# Fitting a Helical Minibinder to Glutaredoxin

The target is a glutaredoxin from Actinomycetota: MAESEGGEAVFYWRPGCPFCHVLDAGLRRAGVEVTRVDIWADPRAAAEVRSITGGDETVPTVVVGGSAMVNPSTSQVVAAVREHAPHLLRATEETSGGDRGGSRSWLARLLGG

The starting design is a 74-residue minibinder: KNYALKEAVRIMKEAMEEGYSLAAVEKLRKAADKIKDKEFASVVRAAAQALKNGDYDEFELAYDYLKRVVEANN

Predicted structure:
Amino acid sequence: MAESEGGEAVFYWRPGCPFCHVLDAGLRRAGVEVTRVDIWADPRAAAEVRSITGGDETVPTVVVGGSAMVNPSTSQVVAAVREHAPHLLRATEETSGGDRGGSRSWLARLLGG
Amino acid sequence: KNYALKEAVRIMKEAMEEGYSLAAVEKLRKAADKIKDKEFASVVRAAAQALKNGDYDEFELAYDYLKRVVEANN
């Protein structure tokens, strides 16, 4: 086990999830780097969420350095990142505009229109 | 149509214009009780809590999202 191996932040989400969209926008604004995993596109990710939640697929679910948070606010995720993986807070708001909404469907809408 | 969701978005906008008035907390909770979609209702309730806690960034994020939902579903 490497003590220098920083934690990663994994953000489990699904299309059409209102809280997921809100949290995604908040994490982008706060400059928190996360790996975004669509549990509807990946059945193994859905199973991971079920193991975290005790049987349901509640999203958004965020895991930072092995600590899991079900339906957290942006502030809660930022606090966990500061504690477990502070290097992830340095991410900038690298936007091409129009990243409000924070879902895969907003990306398709942006490109199409 | 989502009268209650549209009303909640209107209340949020007015709260922001009034400098994040705490009077909106109760109004938003009552509006959320009328929203049939449980997930949108939960977002409105979370926004009310964010306002109560002074987490204005979280409140605005919820407002921006819900406003887009109301506009896109027309």
């Amino acid at each position: 086990m490497a003590e220098s191996e920083g934690g990663e932040a994994v953000f489990y989400w699904r299309p059409g999830c209102p809280f997921c969209h809100v949290l995604d926008a908040g994490l982008r604004r706060a400059g928190v780097e996360v790996t975004r995993v669509d549990i509807w596109a990946d059945p193994r990710a859905a199973a991971e969420v079920r193991s975290i939640t005790g049987g349901d697929e509640t999203v958004p679910t965020v895991v930072v350095g092995g600590s899991a948070m079900v339906n957290p606010s942006t502030s809660q995720v930022v606090a966990a990142v500061r504690e477990h993986a502070p290097h992830l807070l340095r991410a900038t708001e690298e936007t091409s505009g129009g990243d409000r909404g924070g879902s895969r469907s907003w990306l398709a809408r942006l490109l199409g229109g | 149509k989502n009268y209650a969701l549209k009303e909640a978005v209107r209340i949020m906008k007015e709260a922001m214009e009034e400098g994040y008035s705490l009077a909106a907390v109760e109004k938003l909770r009552k509006a959320a009780d009328k929203i049939k979609d449980k997930e949108f209702a939960s977002v409105v309730r979370a926004a009310a809590q964010a306002l109560k806690n002074g987490d204005y960034d979280e409140f605005e994020l919820a407002y921006d999202y819900l406003k887009r939902v109301v506009e896109a579903n027309n």

The site centres on a helical stretch of the target carrying P18, F19, H21, V22, A25, G26 and R29, flanked by R14 and by S73, T74 and S75. The binder meets it with two helices, helix 3 against P18 and F19 and helix 4 across much of the rest.

All the complexes here are computer models, and every outcome is a prediction drawn from them, not a measurement. Each step mutates the best design so far and is judged against it.

## The polar residues of helix 4

What happens when binder helix 4 takes E58N and E60D together? The modelled interface deteriorates sharply, and both are dropped. E58 rests against target S73 and hydrogen-bonds to T74, while E60 forms a salt bridge with target R29. The shorter replacements may fall short of these partners, but the variant has no reliable pose, and neither mutation can be blamed alone.

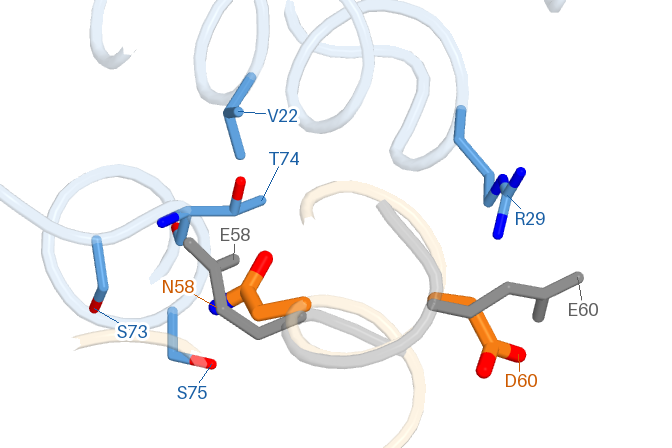
E58N and E60D overlaid on the earlier pose near target R29, S73 and T74, with old side chains gray, new ones orange and target residues blue. Dashes in these pictures mark polar contacts in a single prediction; the discussion ignores those that don't recur across predictions.

How do D57Q and Y65N fare on the same helix? They make the modelled interface much worse and are discarded. D57 only grazes target R29, whereas Y65 lies against target P18, H21 and V22. Losing that broad aromatic surface is a plausible cause, though two residues change and the binder's new placement is uncertain.

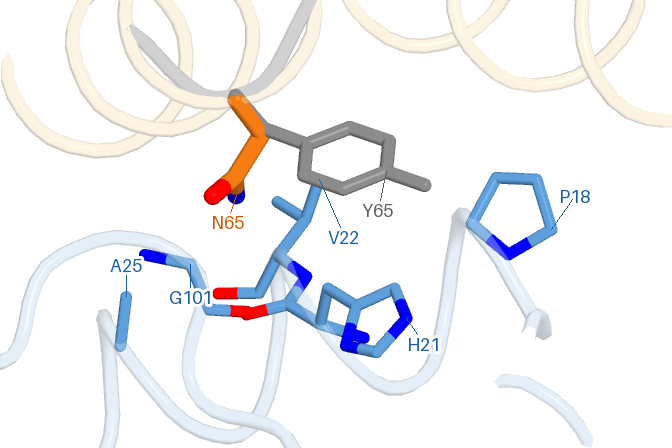
Y65N overlaid on the earlier pose, beside target P18, H21 and V22.

What does D57L do alone? The modelled interface improves greatly, and the mutation is carried forward. Where aspartate only brushed target R29, leucine packs against it. Arginine has a hydrocarbon stalk beneath its charged tip, so a nonpolar neighbour may suit it better than an acid that makes no salt bridge.

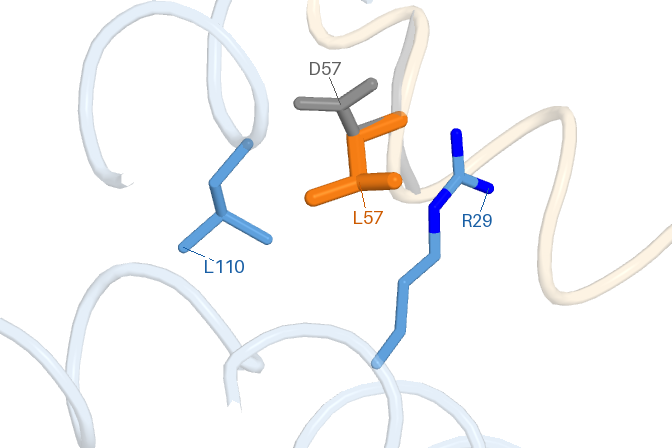
D57L near target R29 and L110, with the old binder overlaid on the new pose.

What about E60Y, one turn along? A large deterioration of the modelled interface follows, so glutamate stays. Its salt bridge to target R29 is no longer possible, and the binder finds no dependable pose. A bulky, uncharged ring may be a poor substitute for an acid beside this arginine.

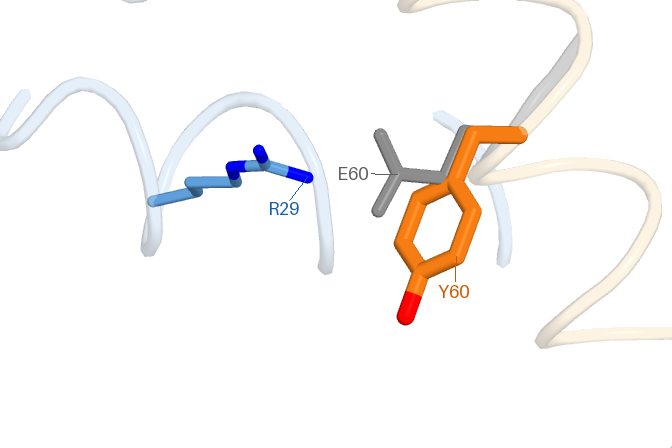
E60Y overlaid on the earlier pose, next to target R29.

## Around the target's F19 and R29

How does helix 3 respond to A46L? The modelled interface deteriorates, and alanine is retained. A46 touches target F19, and leucine keeps that contact while also reaching V22. The added contact does not explain the loss, although a larger side chain could keep the helix from settling closely.

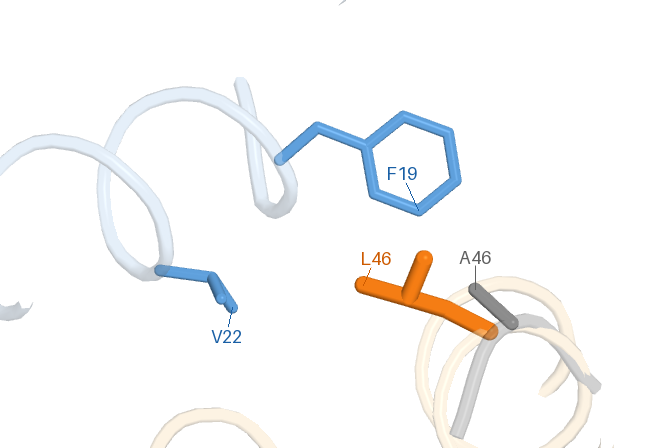
A46L beside target F19 and V22, with the old binder overlaid on the new pose.

What comes of pairing L57F with E60D? The pair worsens the modelled interface and is set aside. L57 leans on target R29, while phenylalanine spreads over G26, R29, T74, W106 and L110. Meanwhile, binder D60 loses the salt bridge to target R29. Either change could be responsible, but touching more of the target evidently guarantees nothing.

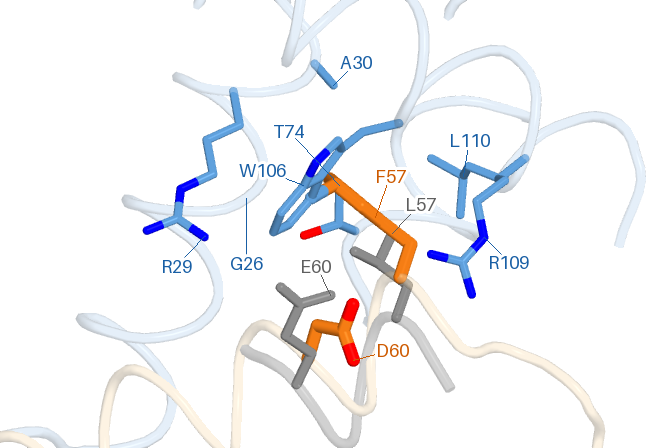
L57F and E60D among target G26, R29, T74, W106 and L110.

Where does E60L lead? The modelled interface deteriorates severely, leaving the best design so far unchanged. Leucine cannot pair with target R29 as glutamate does, and no trustworthy pose emerges. Together with E60Y, this suggests that position 60 is ill suited to large uncharged side chains, aromatic or aliphatic.

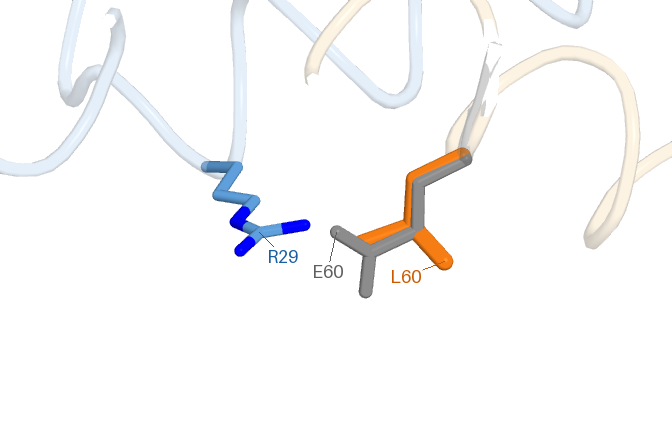
E60L overlaid on the earlier pose, next to target R29.

## The patch at the target's P18 and V22

What if E58L and Y65F arrive together? The modelled interface becomes far worse, and neither is kept. Leucine cannot reproduce E58's hydrogen bond to the backbone of target T74. Phenylalanine retains the ring that met target P18, H21 and V22 but lacks the hydroxyl. With the new pose unresolved, the two losses cannot be told apart.

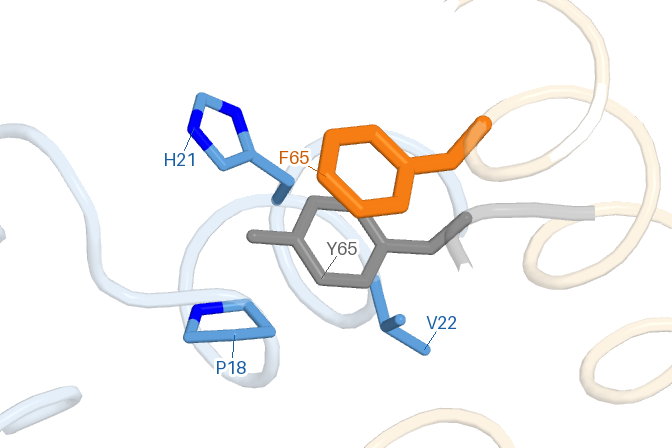
Y65F with target P18, H21 and V22.

How does V43L on helix 3 do alongside E60D? The modelled interface improves, and both mutations join D57L. In the best design so far, V43 touches only target F19, whereas leucine covers P18, F19 and V22. D60 gives up the salt bridge to target R29, so that bridge is dispensable here. Fuller coverage of the nonpolar patch is a plausible source of the gain, but no variant tests V43L alone.

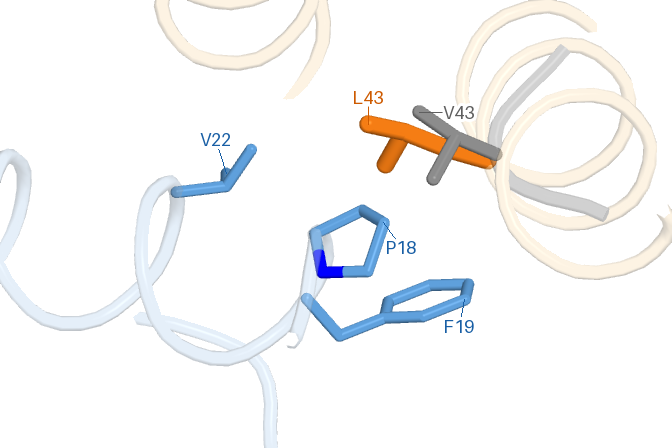
V43L against target P18, F19 and V22.

And L43F, at the same position? The modelled interface deteriorates steeply, so leucine stays. The ring meets the same target residues, P18, F19 and V22, but on helix 4, binder L57 loses target T74 and binder L61 loses target G26. The larger, stiffer side chain may prop the binder away from its other contacts.

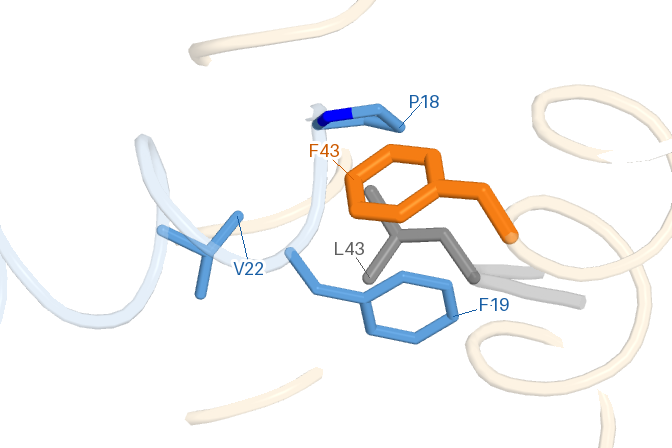
L43F against target P18, F19 and V22.

## Along the contact face of helix 4

What does L61H do in the middle of helix 4? It sets the modelled interface far back and is rejected. L61 sits against target A25 and G26, whose tiny side chains leave a shallow surface close to the backbone. A flat, polar histidine probably suits it poorly, though the variant cannot be placed with any certainty.

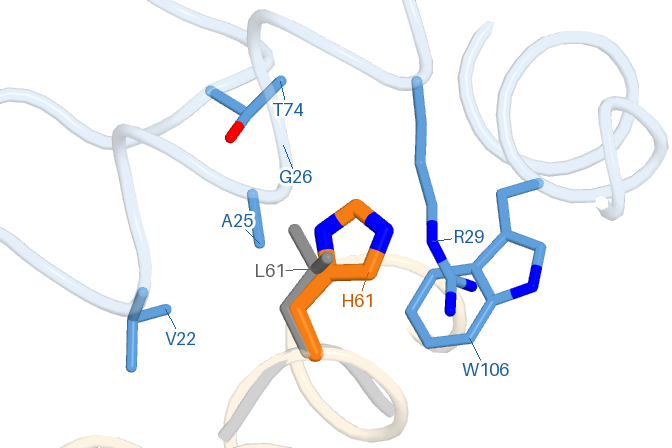
L61H overlaid on the earlier pose, near target V22, A25, G26 and R29.

How does the helix take D64P? The modelled interface deteriorates greatly, and aspartate remains. At this stage, neither residue at position 64 holds a lasting target contact, yet binder L57 loses its packing against target T74. Proline lacks the backbone NH that a helix needs for hydrogen bonding, so a distortion may spread along the contact face.

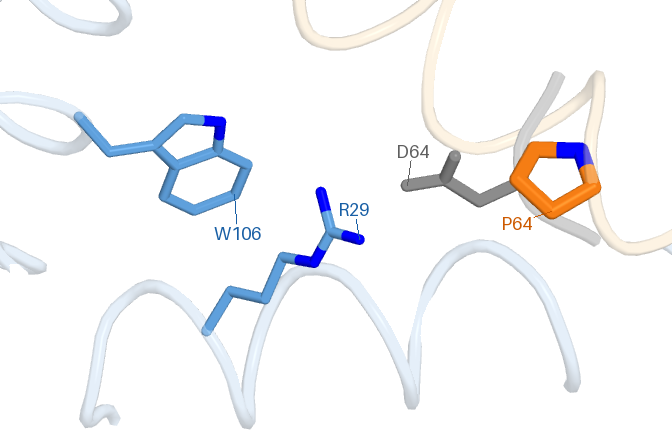
D64P with target R29 and W106.

What is the effect of L61R? The result is a much poorer modelled interface, and leucine is kept. The fit against target A25 and G26 gives way to an undetermined pose. Arginine would bring a long, charged side chain to a surface offering it no acidic partner. As with histidine, the likely problem is polarity where nonpolar packing is wanted.

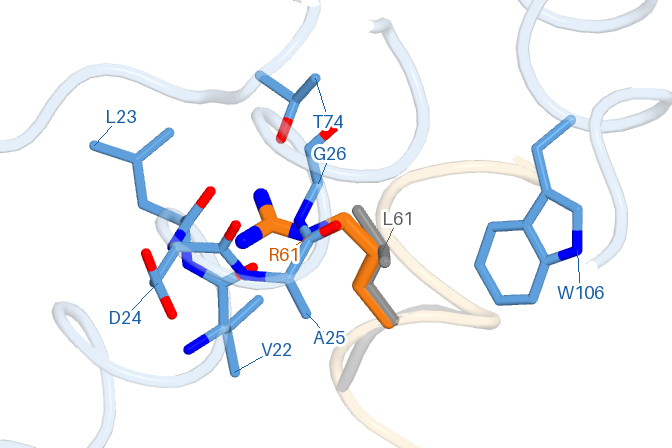
L61R overlaid on the earlier pose, near target V22, A25 and G26.

What follows from Y65Q alone? The modelled interface deteriorates by a wide margin, so tyrosine stays. Glutamine still reaches target H21 and V22 but loses P18. Aromatic rings often pack well against proline, and a narrow, flexible amide probably cannot supply the same surface.

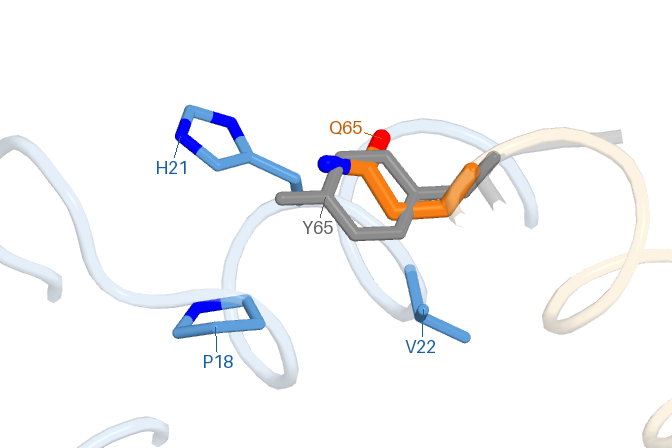
Y65Q beside target P18, H21 and V22.

## The rim and the binder's loops

How do Y20L, in a binder loop, and E39K, on helix 3, work out? Together they badly degrade the modelled interface and are dropped. Y20 has no persistent target contact, while E39 forms a salt bridge with target R14 and touches P18. Lysine would put like charges together, and Y20L might disturb the binder's own fold. The variant has no reliable pose to help separate these possibilities.

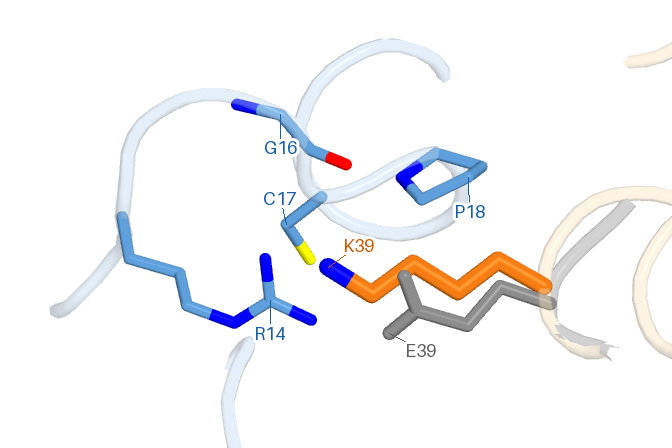
E39K overlaid on the earlier pose, near target R14 and P18.

What happens with E58A by itself? The modelled interface deteriorates drastically, and glutamate is retained. E58 lies against target S73 and hydrogen-bonds to the T74 backbone, which alanine's methyl group cannot do. No convincing pose remains, suggesting that this polar contact helps locate the binder. That also fits the losses in the pairs containing E58N and E58L.

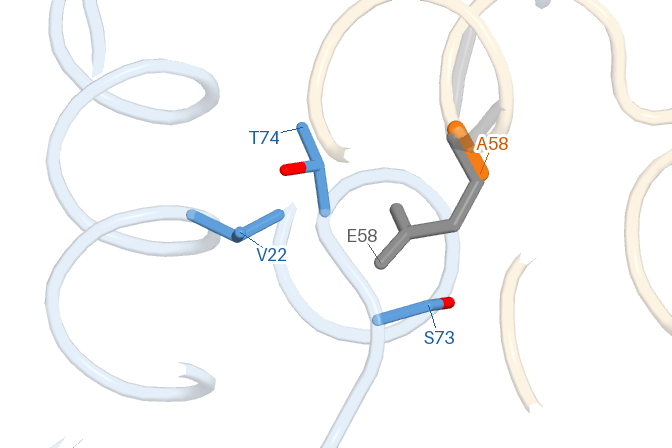
E58A overlaid on the earlier pose, near target S73 and T74.

What about the loop mutation D55T combined with Y65W? The modelled interface ends up far worse, and neither is adopted. D55 only skims target S75, whereas Y65 covers target P18, H21 and V22. Tryptophan may be too large for that spot, but the pose is uncertain and D55T could contribute.

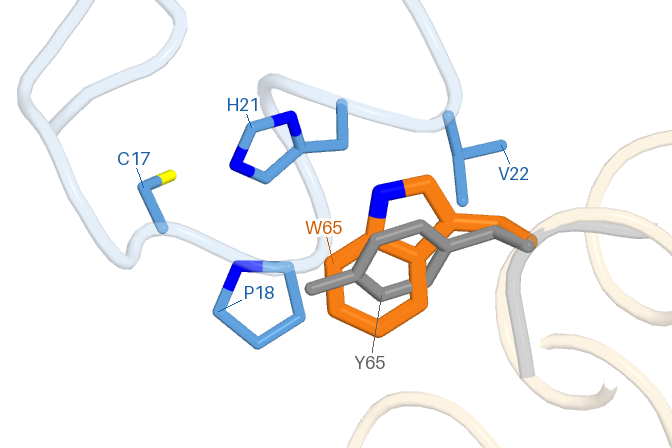
Y65W overlaid on the earlier pose, beside target P18, H21 and V22.

What does K1S do at the binder's N-terminus? The modelled interface improves, and the mutation is kept. Neither lysine nor serine stays in contact with the target, so the contacts do not explain this gain.

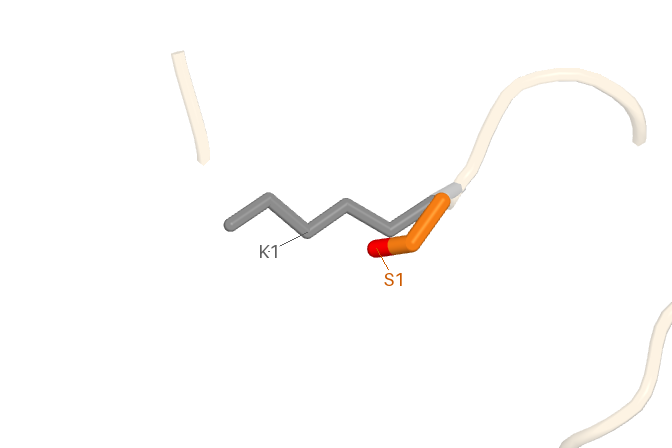
K1S, with no target residue close enough to be drawn.

## What this glutaredoxin wants from a binder

The best design overall carries K1S, V43L, D57L and E60D: SNYALKEAVRIMKEAMEEGYSLAAVEKLRKAADKIKDKEFASLVRAAAQALKNGDYLEFDLAYDYLKRVVEANN

Its modelled interface is far better than that of the starting design, and is predicted with confidence.

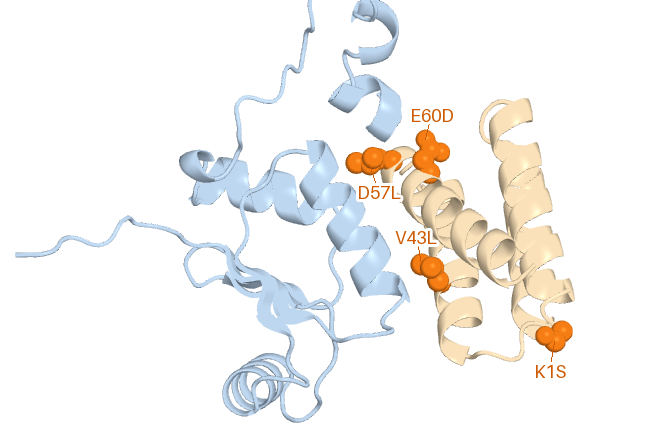
The whole final complex, with the target pale blue, the binder pale orange and the side chains at K1S, V43L, D57L and E60D as orange spheres.

The predictions favor a nonpolar centre built from moderately sized side chains. Binder L43 covers target P18, F19 and V22, supported by binder F40, S42 and a small A46. Binder L61 lies over target A25 and G26, and binder L57, whose partners shift between models, ends up against target W106 and L110. Tyrosine is preferred at position 65, facing target P18, H21 and V22, although only glutamine was tested there alone.

Around that centre, the predictions favor acids. Binder E58 holds the backbone of target T74, and in the final model binder E39 and D64 pair with target R14 and R29, respectively. Position 60 needs no salt bridge of its own, but the leading designs all keep it acidic.

The changes to avoid are extra bulk beyond leucine at 43 or alanine at 46, polar or charged residues at 61, large uncharged ones at 60, loss of the glutamate at 58, and proline within helix 4. Across these models, a side chain that fits its patch counts for more than one that simply touches more of the target.